The surface this binder covered was a patch of strands, loops and helix on an endonuclease/exonuclease/phosphatase domain-containing protein from Vitis vinifera. The binder was a 90-residue helical miniprotein. All structures and outcomes here were computed, and none was checked by experiment.

Target sequence: MKMKILSWNVRGANDSSKRKVIKTFIRNQRVDVICIQETKIQDMSDNIARSIGSGRFLEWKAVNAEGASGGILICWDKRSLEILDWEEGQFTLSCRFRNVENGAIWIFTGVYGLFSKVEREALWDELGAIRGLWKTLGV

Starting binder: MTKFEQMQAIYAKISEVYDESMDLHNNRQSLSEEEALRRADDLRSRRRELQSRMDDIYDAMAAEGEADAETRNLMMDFYIFALTAMANLP

Predicted structure:
């Protein structure tokens, strides 16, 4: 089974008019997982997440921005995907999903932040650790 | 080509590598294990080269004070895309 994923660096989502534009675009894409990077939102809430994501059955996880920088939001429809586990790293947010339709288990990792040369090198190291960890869990 | 235009071309090429990687995964049943591994290795090498070239160009621009806001945004977009795609390849 193929999951469709939208990953979009929106460069800020604090403006409600912009969130409406983002939401309309997302709805038209008809994807299974939405990953929004650089939200610049320091305190993601259900109201804000629902103003970005589409549908009554929206679930979400987020890493909040620090200051004017960063932030990630991952959204999905809980009728399609059941979240089993999640983990926030220094530069990542990983969600382990089960497809409701067929029981398949898989991991989506959203990546945020950047990016001195040192930070880029650390991000590669973090991805290596994440992939090793999920391998150990049998995926 | 300016350095910025080179960065844009590298971004387009790494998008193609990701697309080819997904195609390989989706069509894996029609290939021998040996051929699938060879193609995966080639894709990995191409991806690593593009990442290294992008890093080199951006770091040179930054060291010379040439990395304006648009250049920093392109680098951010590239890195987020490339690493998100890599983190989620099957």
């Amino acid at each position: 089974m193929k999951m469709k994923i939208l990953s979009w660096n929106v460069r800020g989502a604090n403006d409600s008019s912009k969130r409406k534009v983002i939401k309309t675009f997302i709805r038209n894409q008809r994807v299974d997982v939405i990953c929004i990077q650089e939200t610049k939102i320091q305190d993601m809430s259900d109201n804000i997440a629902r103003s970005i994501g589409s549908g009554r059955f929206l679930e979400w996880k987020a890493v909040n921005a620090e200051g004017a920088s960063g932030g990630i939001l991952i959204c999905w429809d809980k009728r399609s995907l059941e979240i089993l586990d999640w983990e926030e790293g220094q530069f990542t947010l990983s969600c382990r999903f089960r497809n409701v339709e067929n029981g398949a288990i898989w991991i989506f990792t959203g990546v945020y932040g950047l990016f001195s040369k040192v930070e880029r090198e650390a991000l590669w190291d973090e991805l290596g650790a994440i992939r090793g960890l999920w391998k150990t869990l049998g995926v | 080509m300016t350095k910025f235009e080179q960065m844009q071309a590298i971004y387009a090429k790494i998008s193609e590598v990701y697309d080819e990687s997904m195609d390989l995964h989706n069509n894996r049943q029609s290939l021998s294990e040996e051929e699938a591994l060879r193609r995966a290795d080639d894709l990995r090498s191409r991806r690593r080269e593009l990442q290294s070239r992008m890093d080199d160009i951006y770091d040179a621009m930054a060291a010379e004070g040439e990395a304006d806001a648009e250049t920093r945004n392109l680098m951010m977009d590239f890195y987020i895309f490339a690493l998100t795609a890599m983190a989620n390849l099957p």

Each trial altered the incumbent, meaning the best binder so far, and was compared with it.

Given Y79F, the first variant was expected to fall short of the incumbent in binding. Y79, on the binder's third helix, had packed against target L114 and R120 and hydrogen bonded to W124. Phenylalanine gave no reliable pose, which suggested that the hydroxyl mattered.

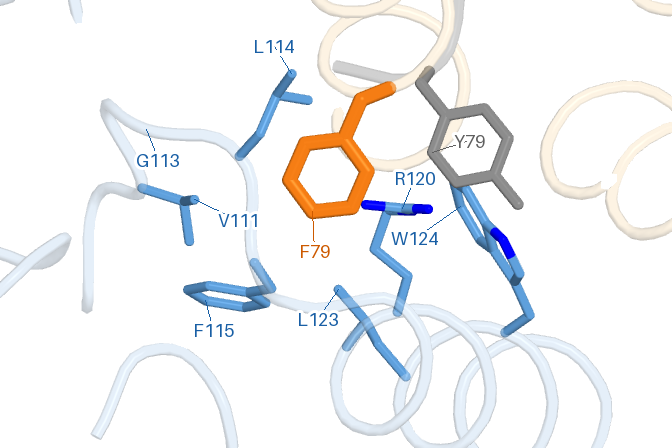
Y79F near target L114, R120 and W124, with the old side chain gray, the new one orange and target residues blue. These views use one predicted model apiece and draw its polar contacts as dashes; the text goes by what most predictions agree on, which may be fewer bonds.

The way I read the prediction, M76T was a non-event for binding. Methionine, also on helix 3, had rested against target E38 and F115. The shorter threonine only grazed N9, E38, G113 and L114, so that packing seemed dispensable.

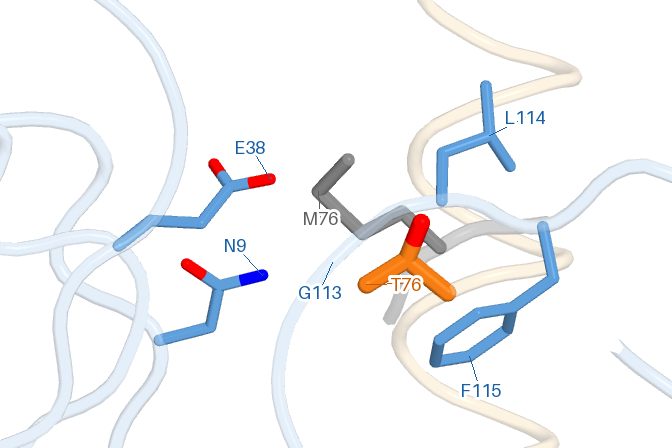
M76T beside target N9, E38, L114 and F115.

Predicted affinity following N73D and M76H was about level with the incumbent's. Binder position 73 exchanged a backbone hydrogen bond to target R11 for a salt bridge, while histidine kept the F115 packing and hydrogen bonded to N9. These may have been roughly even trades.

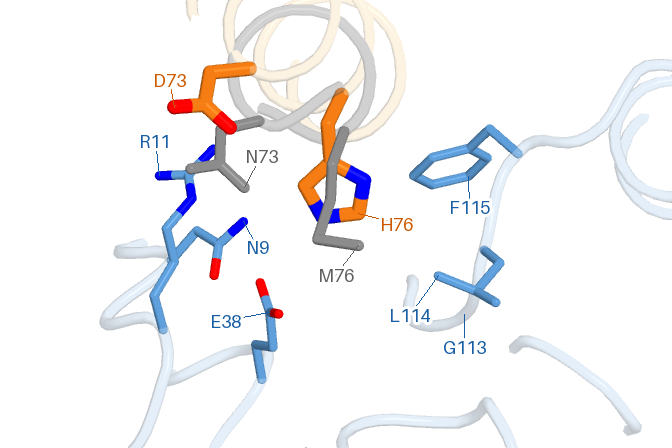
N73D and M76H with target N9, R11, E38 and F115.

The Y58Q complex was modelled as binding less tightly than the incumbent's. Y58, on helix 2, had only brushed target R120, yet the variant could not be placed with confidence. So faint a contact did not explain the loss.

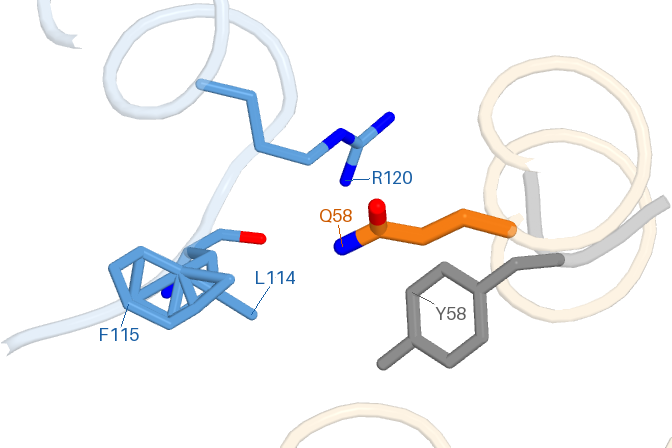
Y58Q laid onto the earlier pose, near target L114, F115 and R120.

Given M76N and M86Q, the variant was expected to roughly equal the incumbent. N76 hydrogen bonded to target E38 and packed on L114. Q86, near the end of helix 3, lay against W124 and L127, whereas M86 had bonded to R131 through its backbone. Binder T84 also gained a hydrogen bond to target Q37, so new contacts may have offset old ones.

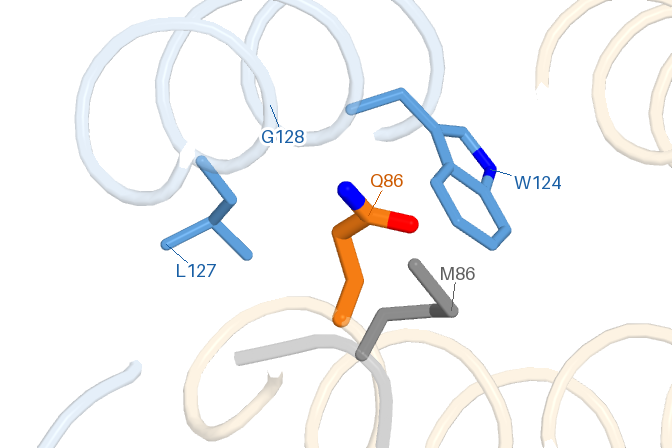
M86Q beside target W124, L127 and G128.

As I read it, Y79N was a predicted loss for binding. No dependable pose emerged. Asparagine is polar but probably too short to reach target W124 or replace the ring against L114 and R120.

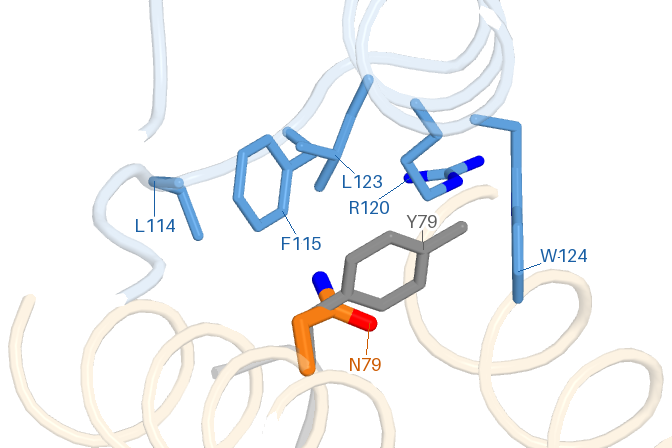
Y79N among target L114, R120, L123 and W124.

Computed affinity following Y79D and N88F fell far below the incumbent's, and the pose became uncertain. Besides removing the tyrosine, this replaced the asparagine ending helix 3, which had packed on target F108 and hydrogen bonded to the T109 backbone. The blame could not be divided between the changes.

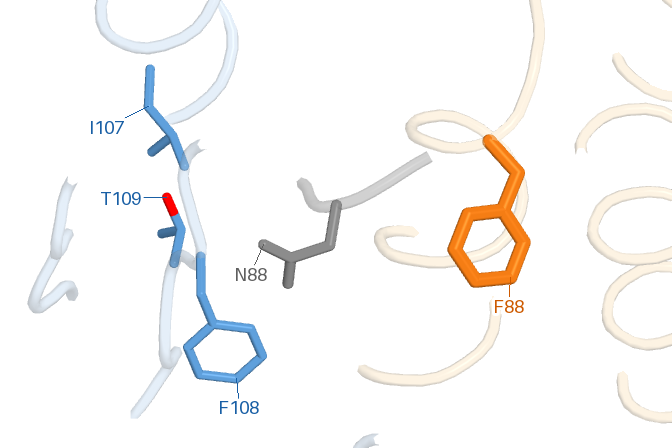
N88F laid onto the earlier pose, by target I107, F108 and T109.

The N88E complex was predicted to bind far less tightly than the incumbent's, with no trustworthy pose. Asparagine's amide can both donate and accept hydrogen bonds, which suits an exposed strand backbone like that of target T109. Glutamate is longer, charged and unable to donate, any of which could have hurt.

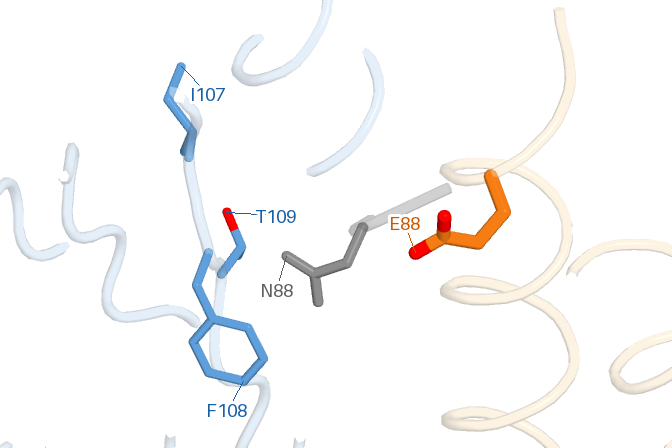
N88E laid onto the earlier pose, by target I107, F108 and T109.

Given D55Y, the variant was expected to fall far short of the incumbent. D55, on helix 2, had formed a salt bridge with target R120. Tyrosine removed the charge and added bulk, plausibly why the model found no convincing placement.

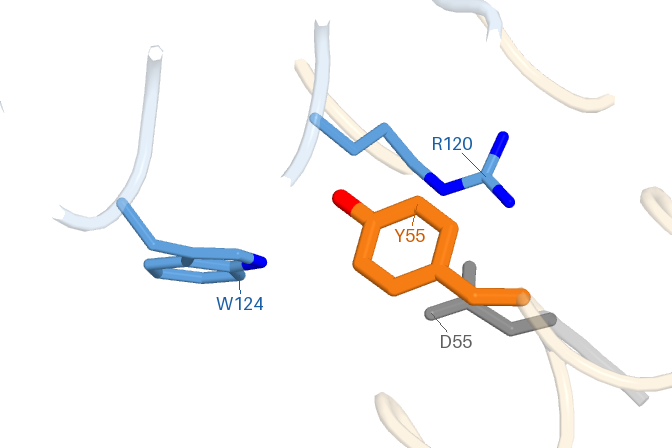
D55Y next to target R120 and W124.

To my eye, M86N was a loss for predicted binding, and it left the pose in doubt. M86 had bonded to target R131 through its backbone, which asparagine also has, so the contacts offered no direct explanation.

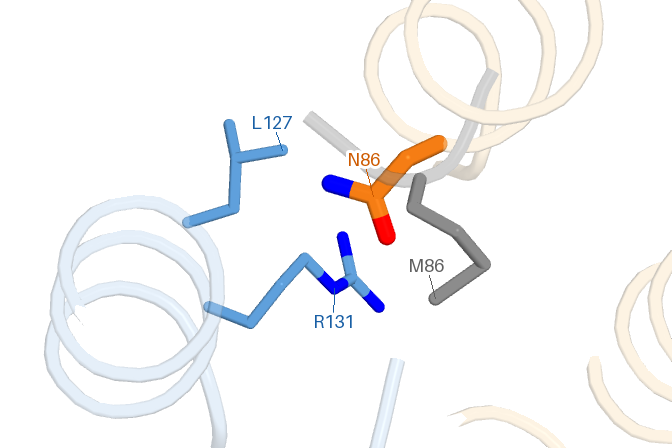
M86N near target L127 and R131.

Modelled affinity following N73E and N88F decreased relative to the incumbent. Glutamate might have paired with target R11, but there was no secure pose to show it. Phenylalanine could not make asparagine's side-chain bond to the strand, a plausible cause that this pairing did not isolate.

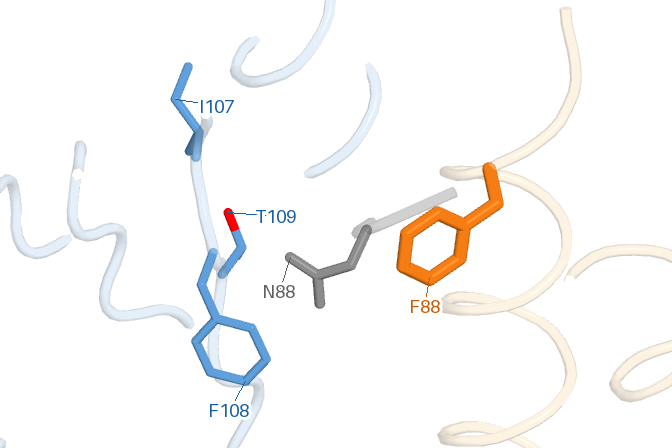
N88F laid onto the earlier pose, facing target I107, F108 and T109.

The L83Q complex was computed to bind less tightly than the incumbent's. L83, on helix 3, had nestled among target V111, L123, W124 and L127. A polar amide likely suited that greasy pocket poorly, and the variant had no firm placement.

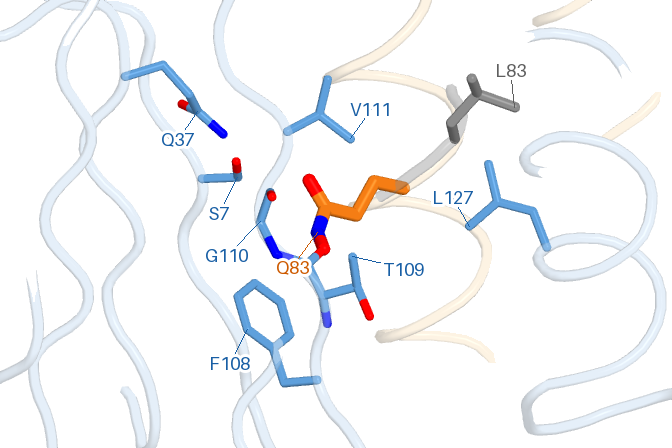
L83Q among target F108, T109, V111 and L127.

Given M86Q alone, the variant was expected to trail the incumbent. No credible pose remained in which to check the backbone bond to target R131. The same change had been tolerated alongside M76N, so its effect apparently depended on context.

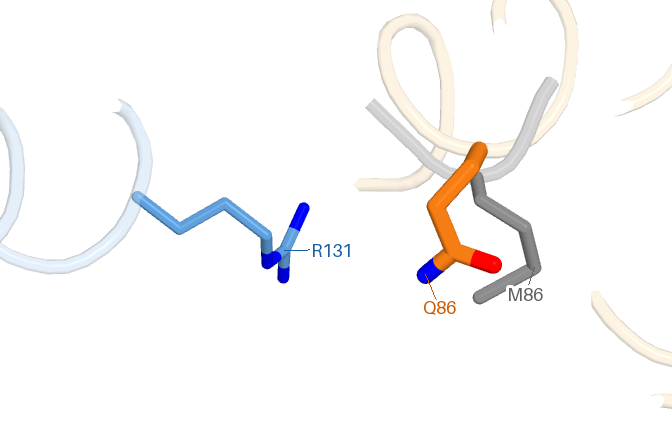
M86Q laid onto the earlier pose, near target R131.

The way I see it, M75L was a large predicted gain for binding. Methionine on helix 3 had packed against target R120, which leucine hardly reached, but the whole pose shifted. On helix 1, binder Y18 now hydrogen bonded to the target's M3 backbone and packed on I5, while binder M22 met W106. Binder N73 let go of target R11, and binder M76 left E38. I would attribute the gain to the new seating more than to leucine's own contacts. M75L was carried forward.

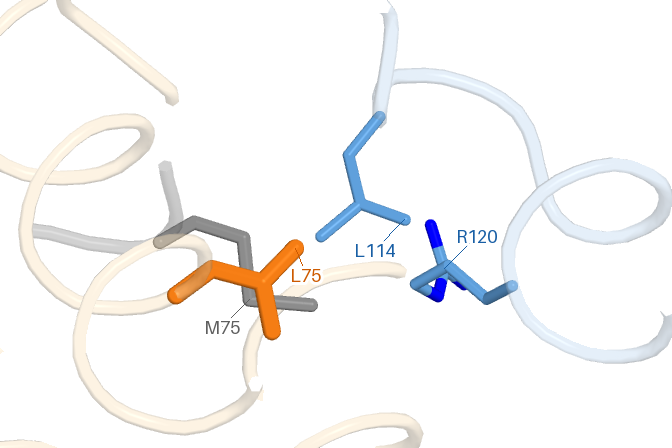
M75L near target L114 and R120, with the old binder laid onto the new pose.

Predicted affinity following R72E and M86F dropped far below that of the new incumbent. Binder R72 had no steady partner, whereas M86 now packed on target W124 as well as bonding to R131. The variant's pose was unresolved. A rigid ring might have crowded W124, but the charge reversal could also have been responsible.

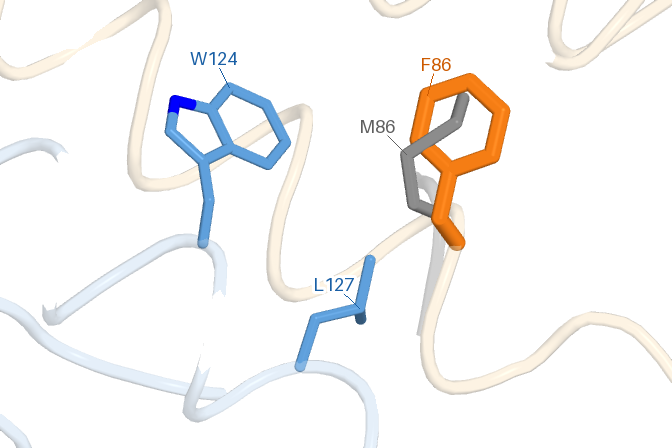
M86F beside target W124 and L127.

The complex with R72K and D77A was predicted to bind more tightly than the incumbent's. On helix 3, lysine packed against target F115, while alanine gave up aspartate's hydrogen bond to S7 and barely reached it. Binder Y58 and L75 also settled onto F115, and L75 onto L114, although binder N73 lost its bond to target N9 and binder A87 its packing on L127. Better coverage of the hydrophobic loop or removal of a partly buried charge may have helped. Neither change was tested alone, and both were carried forward.

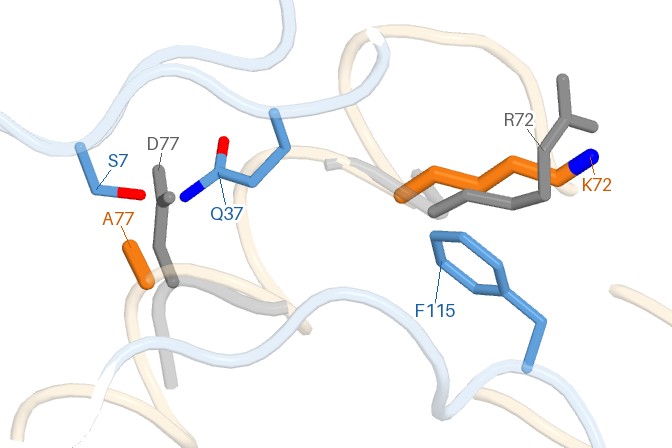
R72K and D77A with target S7, Q37 and F115.

Given Y58W, the variant was expected to fall well short of this incumbent. Binder Y58 now lay against target F115, and tryptophan yielded no believable pose. Since glutamine had also lost ground earlier, the position seemed to prefer tyrosine's particular size and shape.

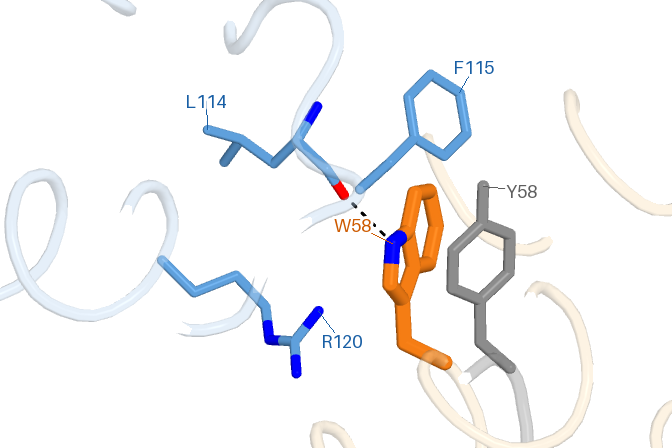
Y58W near target L114, F115 and R120.

My reading is that R44Y with N88Q was a large predicted loss. On helix 2, tyrosine replaced a like-charge encounter with target R131 by packing and a hydrogen bond, and binder P90 gained a backbone bond to R131. Q88 kept the bond to the target's I107 backbone and the W106 packing that N88 had in this pose, but stopped packing on I107. Meanwhile binder L75 came off target L114, and binder A82 and M86 came off W124. Those losses may have outweighed the gains, though neither change could be singled out.

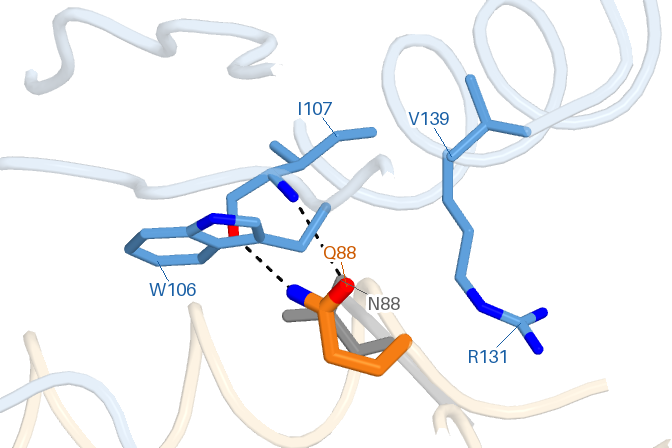
N88Q beside target W106, I107 and R131.

The best design overall carried R72K, M75L and D77A. It was predicted to bind far better than the start, with a confidently modelled interface.

Final binder: MTKFEQMQAIYAKISEVYDESMDLHNNRQSLSEEEALRRADDLRSRRRELQSRMDDIYDAMAAEGEADAETKNLLMAFYIFALTAMANLP

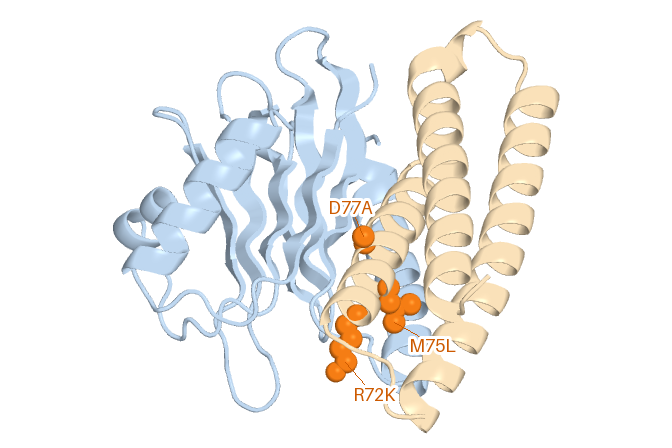
The final complex, with the target pale blue, the binder pale orange and the side chains that differ from the start as orange spheres.

For this target, the predictions favor a mostly hydrophobic helix 3 with a few well-placed polar groups. That means tyrosine at binder 79 against target L114, R120, L123 and W124, leucine at 83 in the pocket by L127, methionine at 86 on W124, and asparagine at 88 against the I107 backbone. On helix 2, they favor acidic D55 facing target R120, which binder D59 also pairs with, and tyrosine at 58. They also favor leucine at 75 and the K72/A77 pair, which came with binder Y58, K72 and L75 covering target F115. Helix 1 extends the modelled interface, with binder Y18 and M22 on target I5 and W106.

Binder position 76 looked permissive, at least in the starting pose. The predictions argue against replacing Y79 or N88, swapping D55's charge for bulk, putting a polar group at 83, or resizing Y58. Changes at 86 were risky, and added contacts with target R131 were no guarantee of better predicted binding when packing elsewhere slipped.